Binder variants against a Legionella pyrophosphatase

The target is nucleoside triphosphate pyrophosphatase from Legionella pneumophila.

Target sequence: MSKFLQQKPIILASSSTIRHKLMKSLGLDFLVVPSNCNEEEIKTRHNSDELVKLGITLAKIKALDVSQHYPEHYIIAADQLCIADKRVFNKPLNHQTAVSHLRELSGKQHQQIACLCIVKESKILWQYHETATLTLHHLSEKTIEAYLQAEKPYQSCGAYQYEGLGKWLFKEVQGSEDTILGLPLMPLVNALVNLKVVGI

Starting minibinder sequence: VKTDEERKKDYERLLKFLEELGDKEQEEDTKELFRIAGPGQSLSRILDNWLKRYGEEIRKARQ

Co-folded model of the target and the binder:
Amino acid sequence: MSKFLQQKPIILASSSTIRHKLMKSLGLDFLVVPSNCNEEEIKTRHNSDELVKLGITLAKIKALDVSQHYPEHYIIAADQLCIADKRVFNKPLNHQTAVSHLRELSGKQHQQIACLCIVKESKILWQYHETATLTLHHLSEKTIEAYLQAEKPYQSCGAYQYEGLGKWLFKEVQGSEDTILGLPLMPLVNALVNLKVVGI
Amino acid sequence: VKTDEERKKDYERLLKFLEELGDKEQEEDTKELFRIAGPGQSLSRILDNWLKRYGEEIRKARQ
């Protein structure tokens, strides 16, 4: 198996299937090692309006947790925020909550914020965040129900899957699809080159 | 298992280690990390690892 220009070992500290696909699209060879950190403990203790800093901190903790056991690897970790009207939209987990989330987002603008870091030997080498701004069509109750029955996006923040049928819900999108999916590729590519993980 | 108060004291000790080593970038990163996440159980293993590592670096540097 050929490694395109890669010179250092990489770990993706994420169980996200879409982040895995994005990493594979770059031709990188990497292990997947999800962190054991308790994200809910951190979110519960956090009582601040600094949501971007929370997202970056969660990415850092996930990468640092993995780096303790893999000091020779460059650890890439991420966290994602879906925000409208200063509110974080978590995974809906069920149909009724997903209906409620889509009603609230309907006809409005919201943000997807991707937060990333790279760690090696328990040292933070790079951190980054990027925002995509999305505007939904005004959605009828019939449209919301039809979408939810077709896609069942109950594990996706905002109650939609942009990589699938979710594109039909949006009137306008500003920002890259990679950011919406949770791993902005161009900043990551540049960071890996600057750190000499990838040689050009 | 450490209490929150014991973790706060360990964090303060870590900051003193980083100040002595002169690693201002790591010091600022550590301050921000603990300010946002708090001295909870999630950071306990990371804190323990850093205390051991930087304590050893100080001891070697004094030799």

Every structure and every effect on binding described here comes from computation, not from experiment.

In the starting design, the first reference, binder I36 rests against target H46, K53, L54 and T57, its backbone hydrogen-bonding to H46. Binder G40, in a loop, grazes target E41 and R45. Does combining I36H and G40E help or harm binding?

Prediction: It harms binding greatly, and the reference stays. The binder cannot be placed with confidence, so contacts offer no explanation, and neither change can be blamed alone.

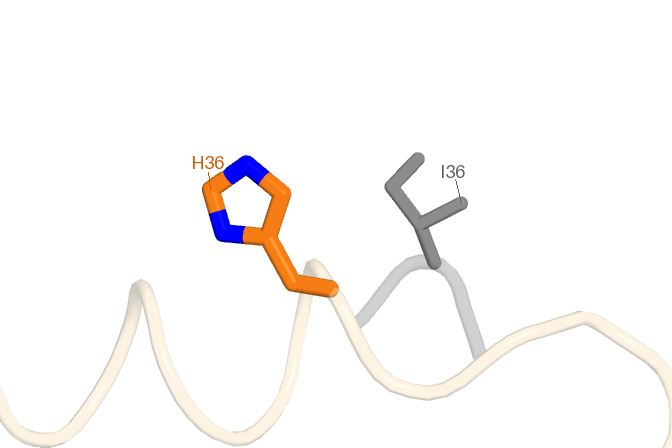
I36H, with the old binder laid onto the new pose, the old side chain gray, the new one orange and target residues, wherever drawn, blue. Dashes in these pictures mark polar contacts in a single prediction; only those that persist from model to model count as bonds in the text.

Binder G40 has no side chain to offer nearby target E41 and R45. In which direction does G40A push binding?

Prediction: Sharply upward, and this design becomes the reference. A40 sits against target E41. Its methyl group probably fills a small gap, and may also steady the loop.

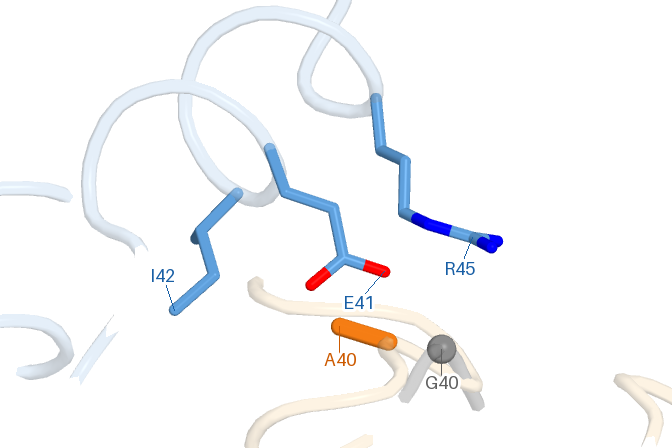
G40A beside target E41, I42 and R45.

Binder A37, in helix 2, only brushes target I42, R45, T57 and I61. Is A37S expected to enhance or reduce affinity?

Prediction: Neither, so the change is not kept. S37 brushes the same residues, suggesting that a hydroxyl fits but adds little. Elsewhere, binder D29 meets target I124 and binder I46 meets target D65, without evident benefit.

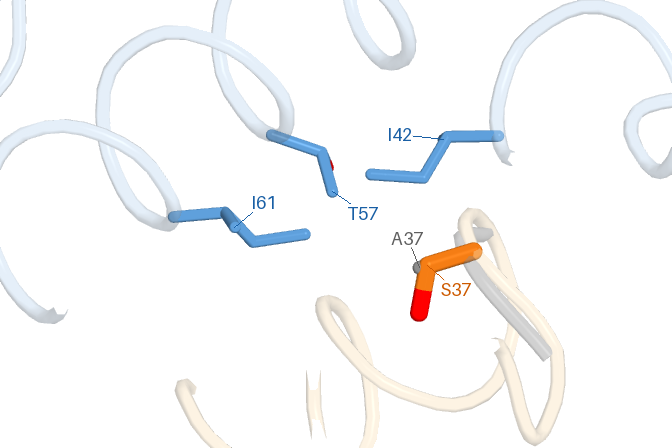
A37S with target I42, T57 and I61.

Binder D4, in helix 1, forms a salt bridge with target R45. Could D4Q weaken the interaction with the target?

Prediction: Yes, it likely weakens it slightly, and D4 stays. Neutral Q4 finds no lasting partner. The cost may be small because binder R7 no longer sits near the like-charged target R45, while binder A37 and A40 settle against target I42.

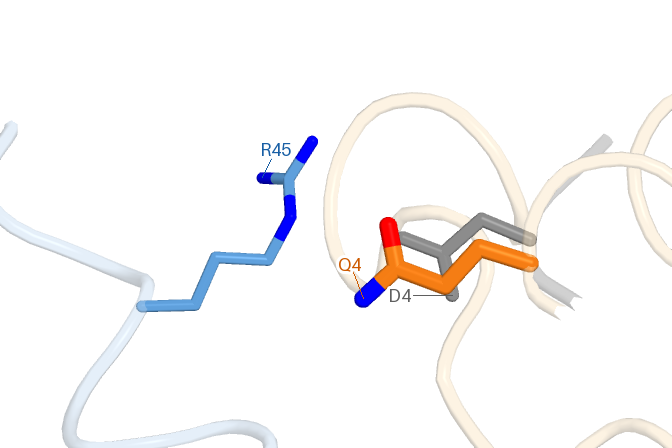
D4Q with target R45.

Binder E32, in helix 2, pairs its charge with target K53. Is E32D neutral as far as binding goes?

Prediction: Yes, about neutral, and the reference keeps E32. The shorter D32 still bridges to target K53, so charge seems to matter more than reach here.

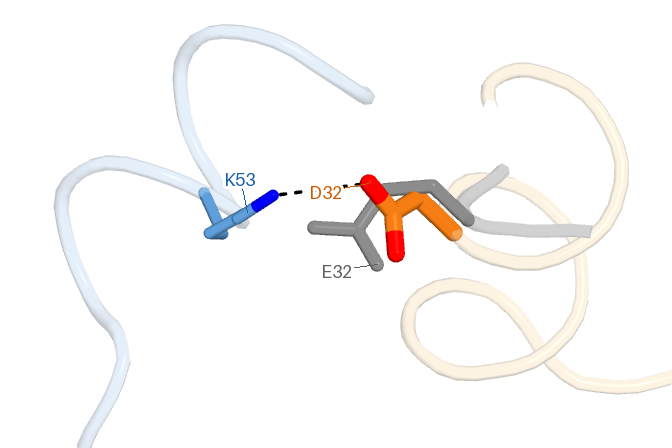
E32D with target K53.

Binder E32 bridges to target K53, and binder I36 nestles among target H46, K53, L54 and T57. In helix 3, binder N49 touches target Q68 and hydrogen-bonds to S122, while binder R53 skims target E121 and S122. Would a design with E32Q, I36F, N49T and R53Y lose grip?

Prediction: Yes, its grip would loosen greatly, and the reference stands. Q32 still touches target K53 but trades the salt bridge for a hydrogen bond to T57. F36 exchanges target H46 for E50, T49 loses the hydrogen bond, and Y53 has no stable contact. Binder D4's bridge also goes. These losses probably add up, though their shares cannot be separated.

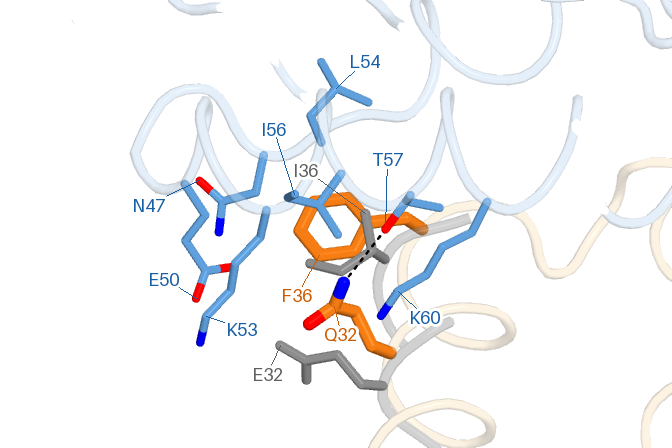
I36F and E32Q among target residues including E50, K53, L54 and T57.

Binder A40 leans on target E41, and the binder's own R45, in helix 3, grazes target Q68. Do A40E and R45L together help or harm binding?

Prediction: They harm it greatly, and both are dropped. E40 lies against target C37, N38 and I42, hydrogen-bonding to the N38 backbone, while L45 remains marginal. Binder D4 loses its bridge and binder I36 loses target L54. A long acid near target E41 may shift the binder, but this design does not isolate that effect.

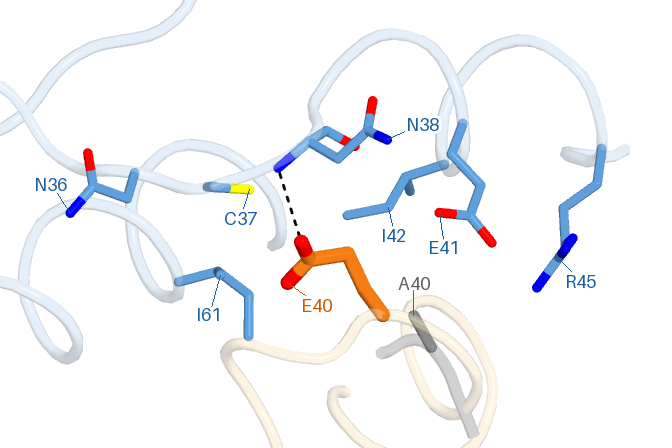
A40E with nearby target residues, including C37, N38, E41 and I42.

Binder R45 hardly reaches target Q68, while its neighbor I46 lies against target I61 and L64. In which direction do R45H and I46Y push binding?

Prediction: Slightly upward, giving a new reference that also retains A40. H45 makes fuller contact with target Q68, and Y46 keeps target L64 but not I61. Binder L33 shifts from target I61 to K60 and L64, while binder W50 leaves L64. The small gain may reflect this repacking as a whole.

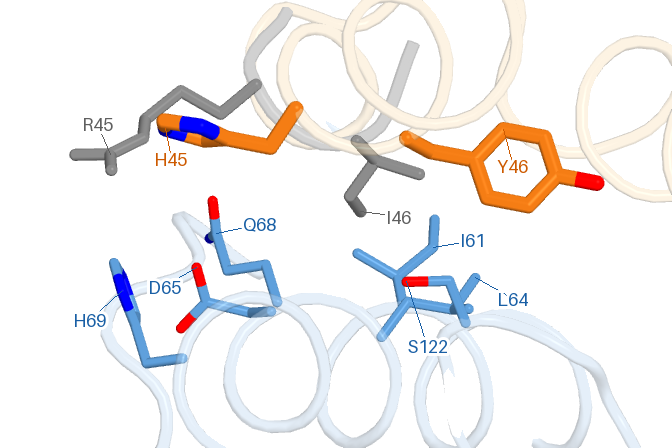
I46Y and R45H with target residues including I61, L64, D65 and Q68.

Binder P39, in the loop between helices 2 and 3, makes only glancing contact with target R45. Is P39A expected to enhance or reduce affinity?

Prediction: It is expected to reduce it greatly, so P39 stays. No reliable bound arrangement emerges, and proline's scant contact does not explain the loss. Its ring restricts the backbone and may hold the loop in a shape that positions both helices.

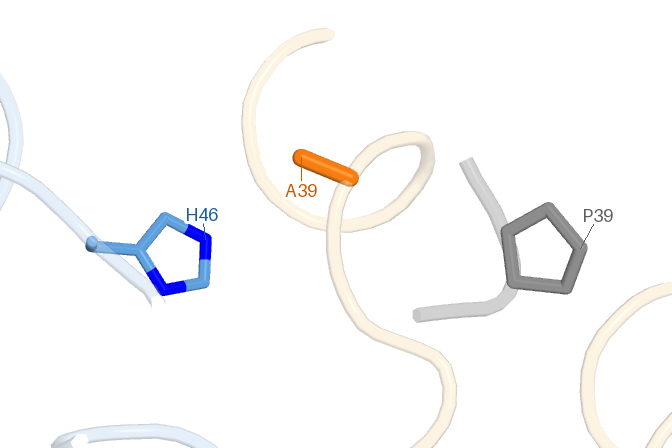
P39A near target H46, with the old binder laid onto the new pose.

Binder I36 contacts target H46, K53, L54 and T57. Binder W50, in helix 3, covers target S122 and K123 and hydrogen-bonds to the S122 backbone. Could I36L with W50L weaken the interaction?

Prediction: Yes, it likely does, and neither change is kept. L36 gains a backbone hydrogen bond to target H46 but packs against only K53 and T57. L50, lacking tryptophan's broad ring and NH donor, scarcely reaches target S122. Binder E32's bridge is also lost. Poorer fit at either site could be responsible.

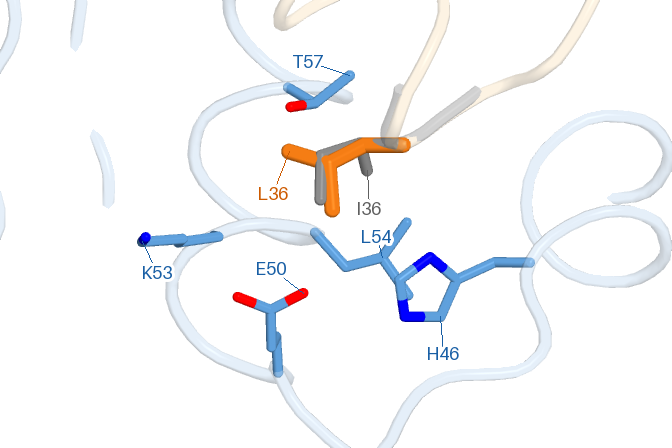
I36L with target H46, E50, K53, L54 and T57.

In helix 2, binder D29 touches target I124, binder R35 bridges to target E50 near the like-charged K53, and binder A37 has only light contacts. Binder H45 rests on target Q68. Is the combination of D29E, R35Y, A37T and H45R neutral for binding?

Prediction: No, it is strongly detrimental, and the reference holds. E29 bridges to target K60, T37 meets target I42, and binder R45 bridges to target D65. Y35 makes a backbone hydrogen bond to target N47, but the bridges to target E50 and K53 vanish. The new charge pairs apparently fail to make up for what is lost.

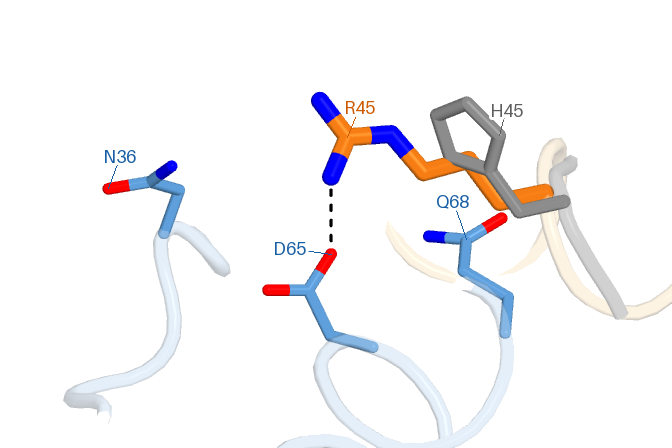
H45R with target N36, D65 and Q68.

Binder D29 touches target I124, and binder F34, also in helix 2, has no consistent partner. Binder A40 now only skims target E41, I42 and R45, and binder Y46 lies on target L64. Would a design with D29E, F34Y, A40S and Y46V lose grip?

Prediction: No, its grip would tighten, and it becomes the reference. E29 keeps target I124 and adds a salt bridge to K60, while Y34 stays out of steady contact. S40 rests on target E41, and V46 holds target L64, which binder W50 regains. The longer acid and compact valine may both contribute, but none of the changes is tested alone, and D29E also appears in the preceding, much poorer design.

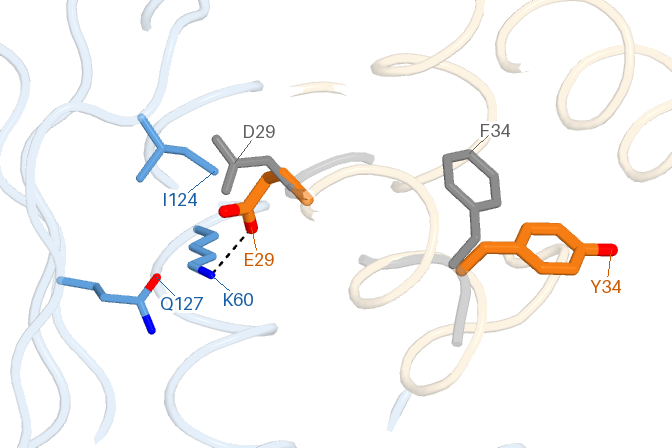
D29E and F34Y with target K60, I124 and Q127.

Binder L33, in helix 2, lies against target T57 and K60, and binder I36 against target H46, K53, L54 and T57. Do L33N and I36Y help or harm binding?

Prediction: They harm it greatly and are discarded. Polar N33 keeps only faint contacts. Y36 reaches target S48 and hydrogen-bonds to E50, but gives up H46 and L54. Lost nonpolar packing at one or both positions is a plausible cause.

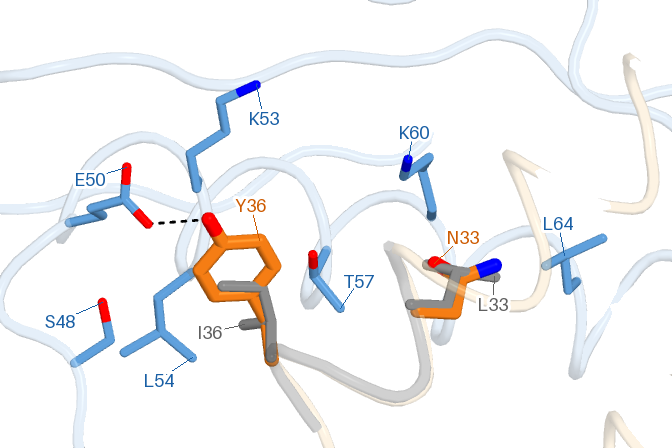
I36Y and L33N among target residues including E50, K53, L54, T57 and K60.

Binder L33 touches target T57 and K60, and binder R35 pairs with target E50. Binder S40 meets target E41, and binder L43, in helix 3, meets target I61. In which direction do L33F, R35Y, S40D and L43Y push binding?

Prediction: Steeply downward, leaving the reference unchanged. F33 swaps target K60 for I61, and Y35 loses the bridge. Y43 adds target I42 and a hydrogen bond to the N38 backbone. D40 pairs with target R45, which binder D4 loses, and sits close to the acidic target E41. Repulsion and lost bridges may outweigh the added contacts.

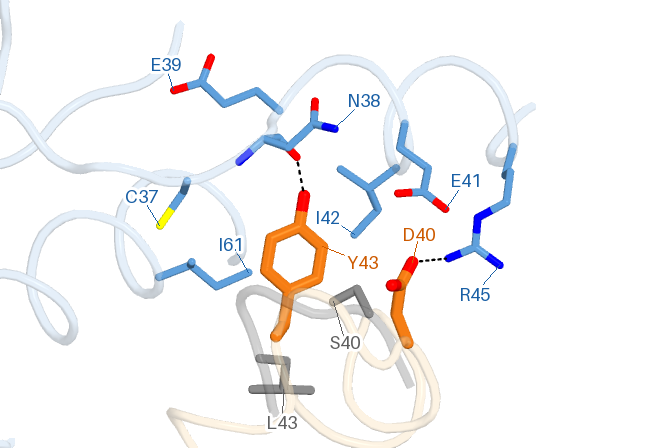
L43Y and S40D with target residues including N38, E41, I42, R45 and I61.

The best design overall carries D29E, F34Y, G40S, R45H and I46V. It is predicted to bind far better than the start, with a confidently modelled interface.

Final sequence: VKTDEERKKDYERLLKFLEELGDKEQEEETKELYRIAGPSQSLSHVLDNWLKRYGEEIRKARQ

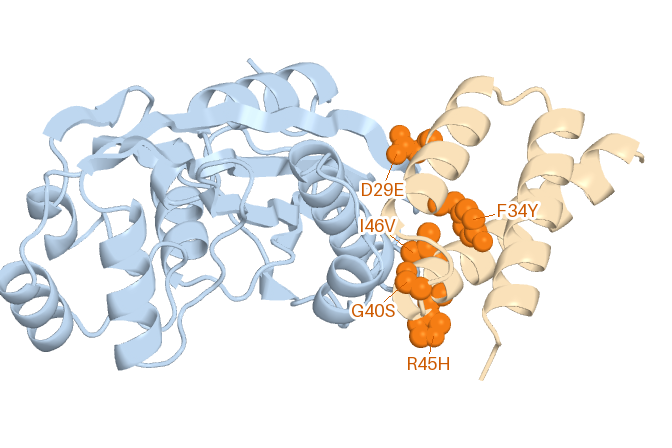
The whole final complex, with the target pale blue, the binder pale orange and side chains that differ from the start as orange spheres.

What does this target want from a binder? The predictions favor aliphatic side chains at binder positions 33, 36 and 43, against the target helix bearing L54, T57, K60 and I61. Binder position 46 reaches target L64 as isoleucine, tyrosine or valine. Around this core, the favored design has acids at 4, 29 and 32 facing target R45, K60 and K53, and arginine at 35 facing target E50. Binder W50 supplies both packing and a hydrogen bond to target S122.

The clearest single-change predictions concern the binder's loop: keep proline at 39 and give 40 a small side chain, with alanine supported directly and serine in combination. The predictions disfavor designs with an acid at binder position 40, tyrosine at 35, or the tested replacements for L33 and I36, although all of these come bundled with other changes.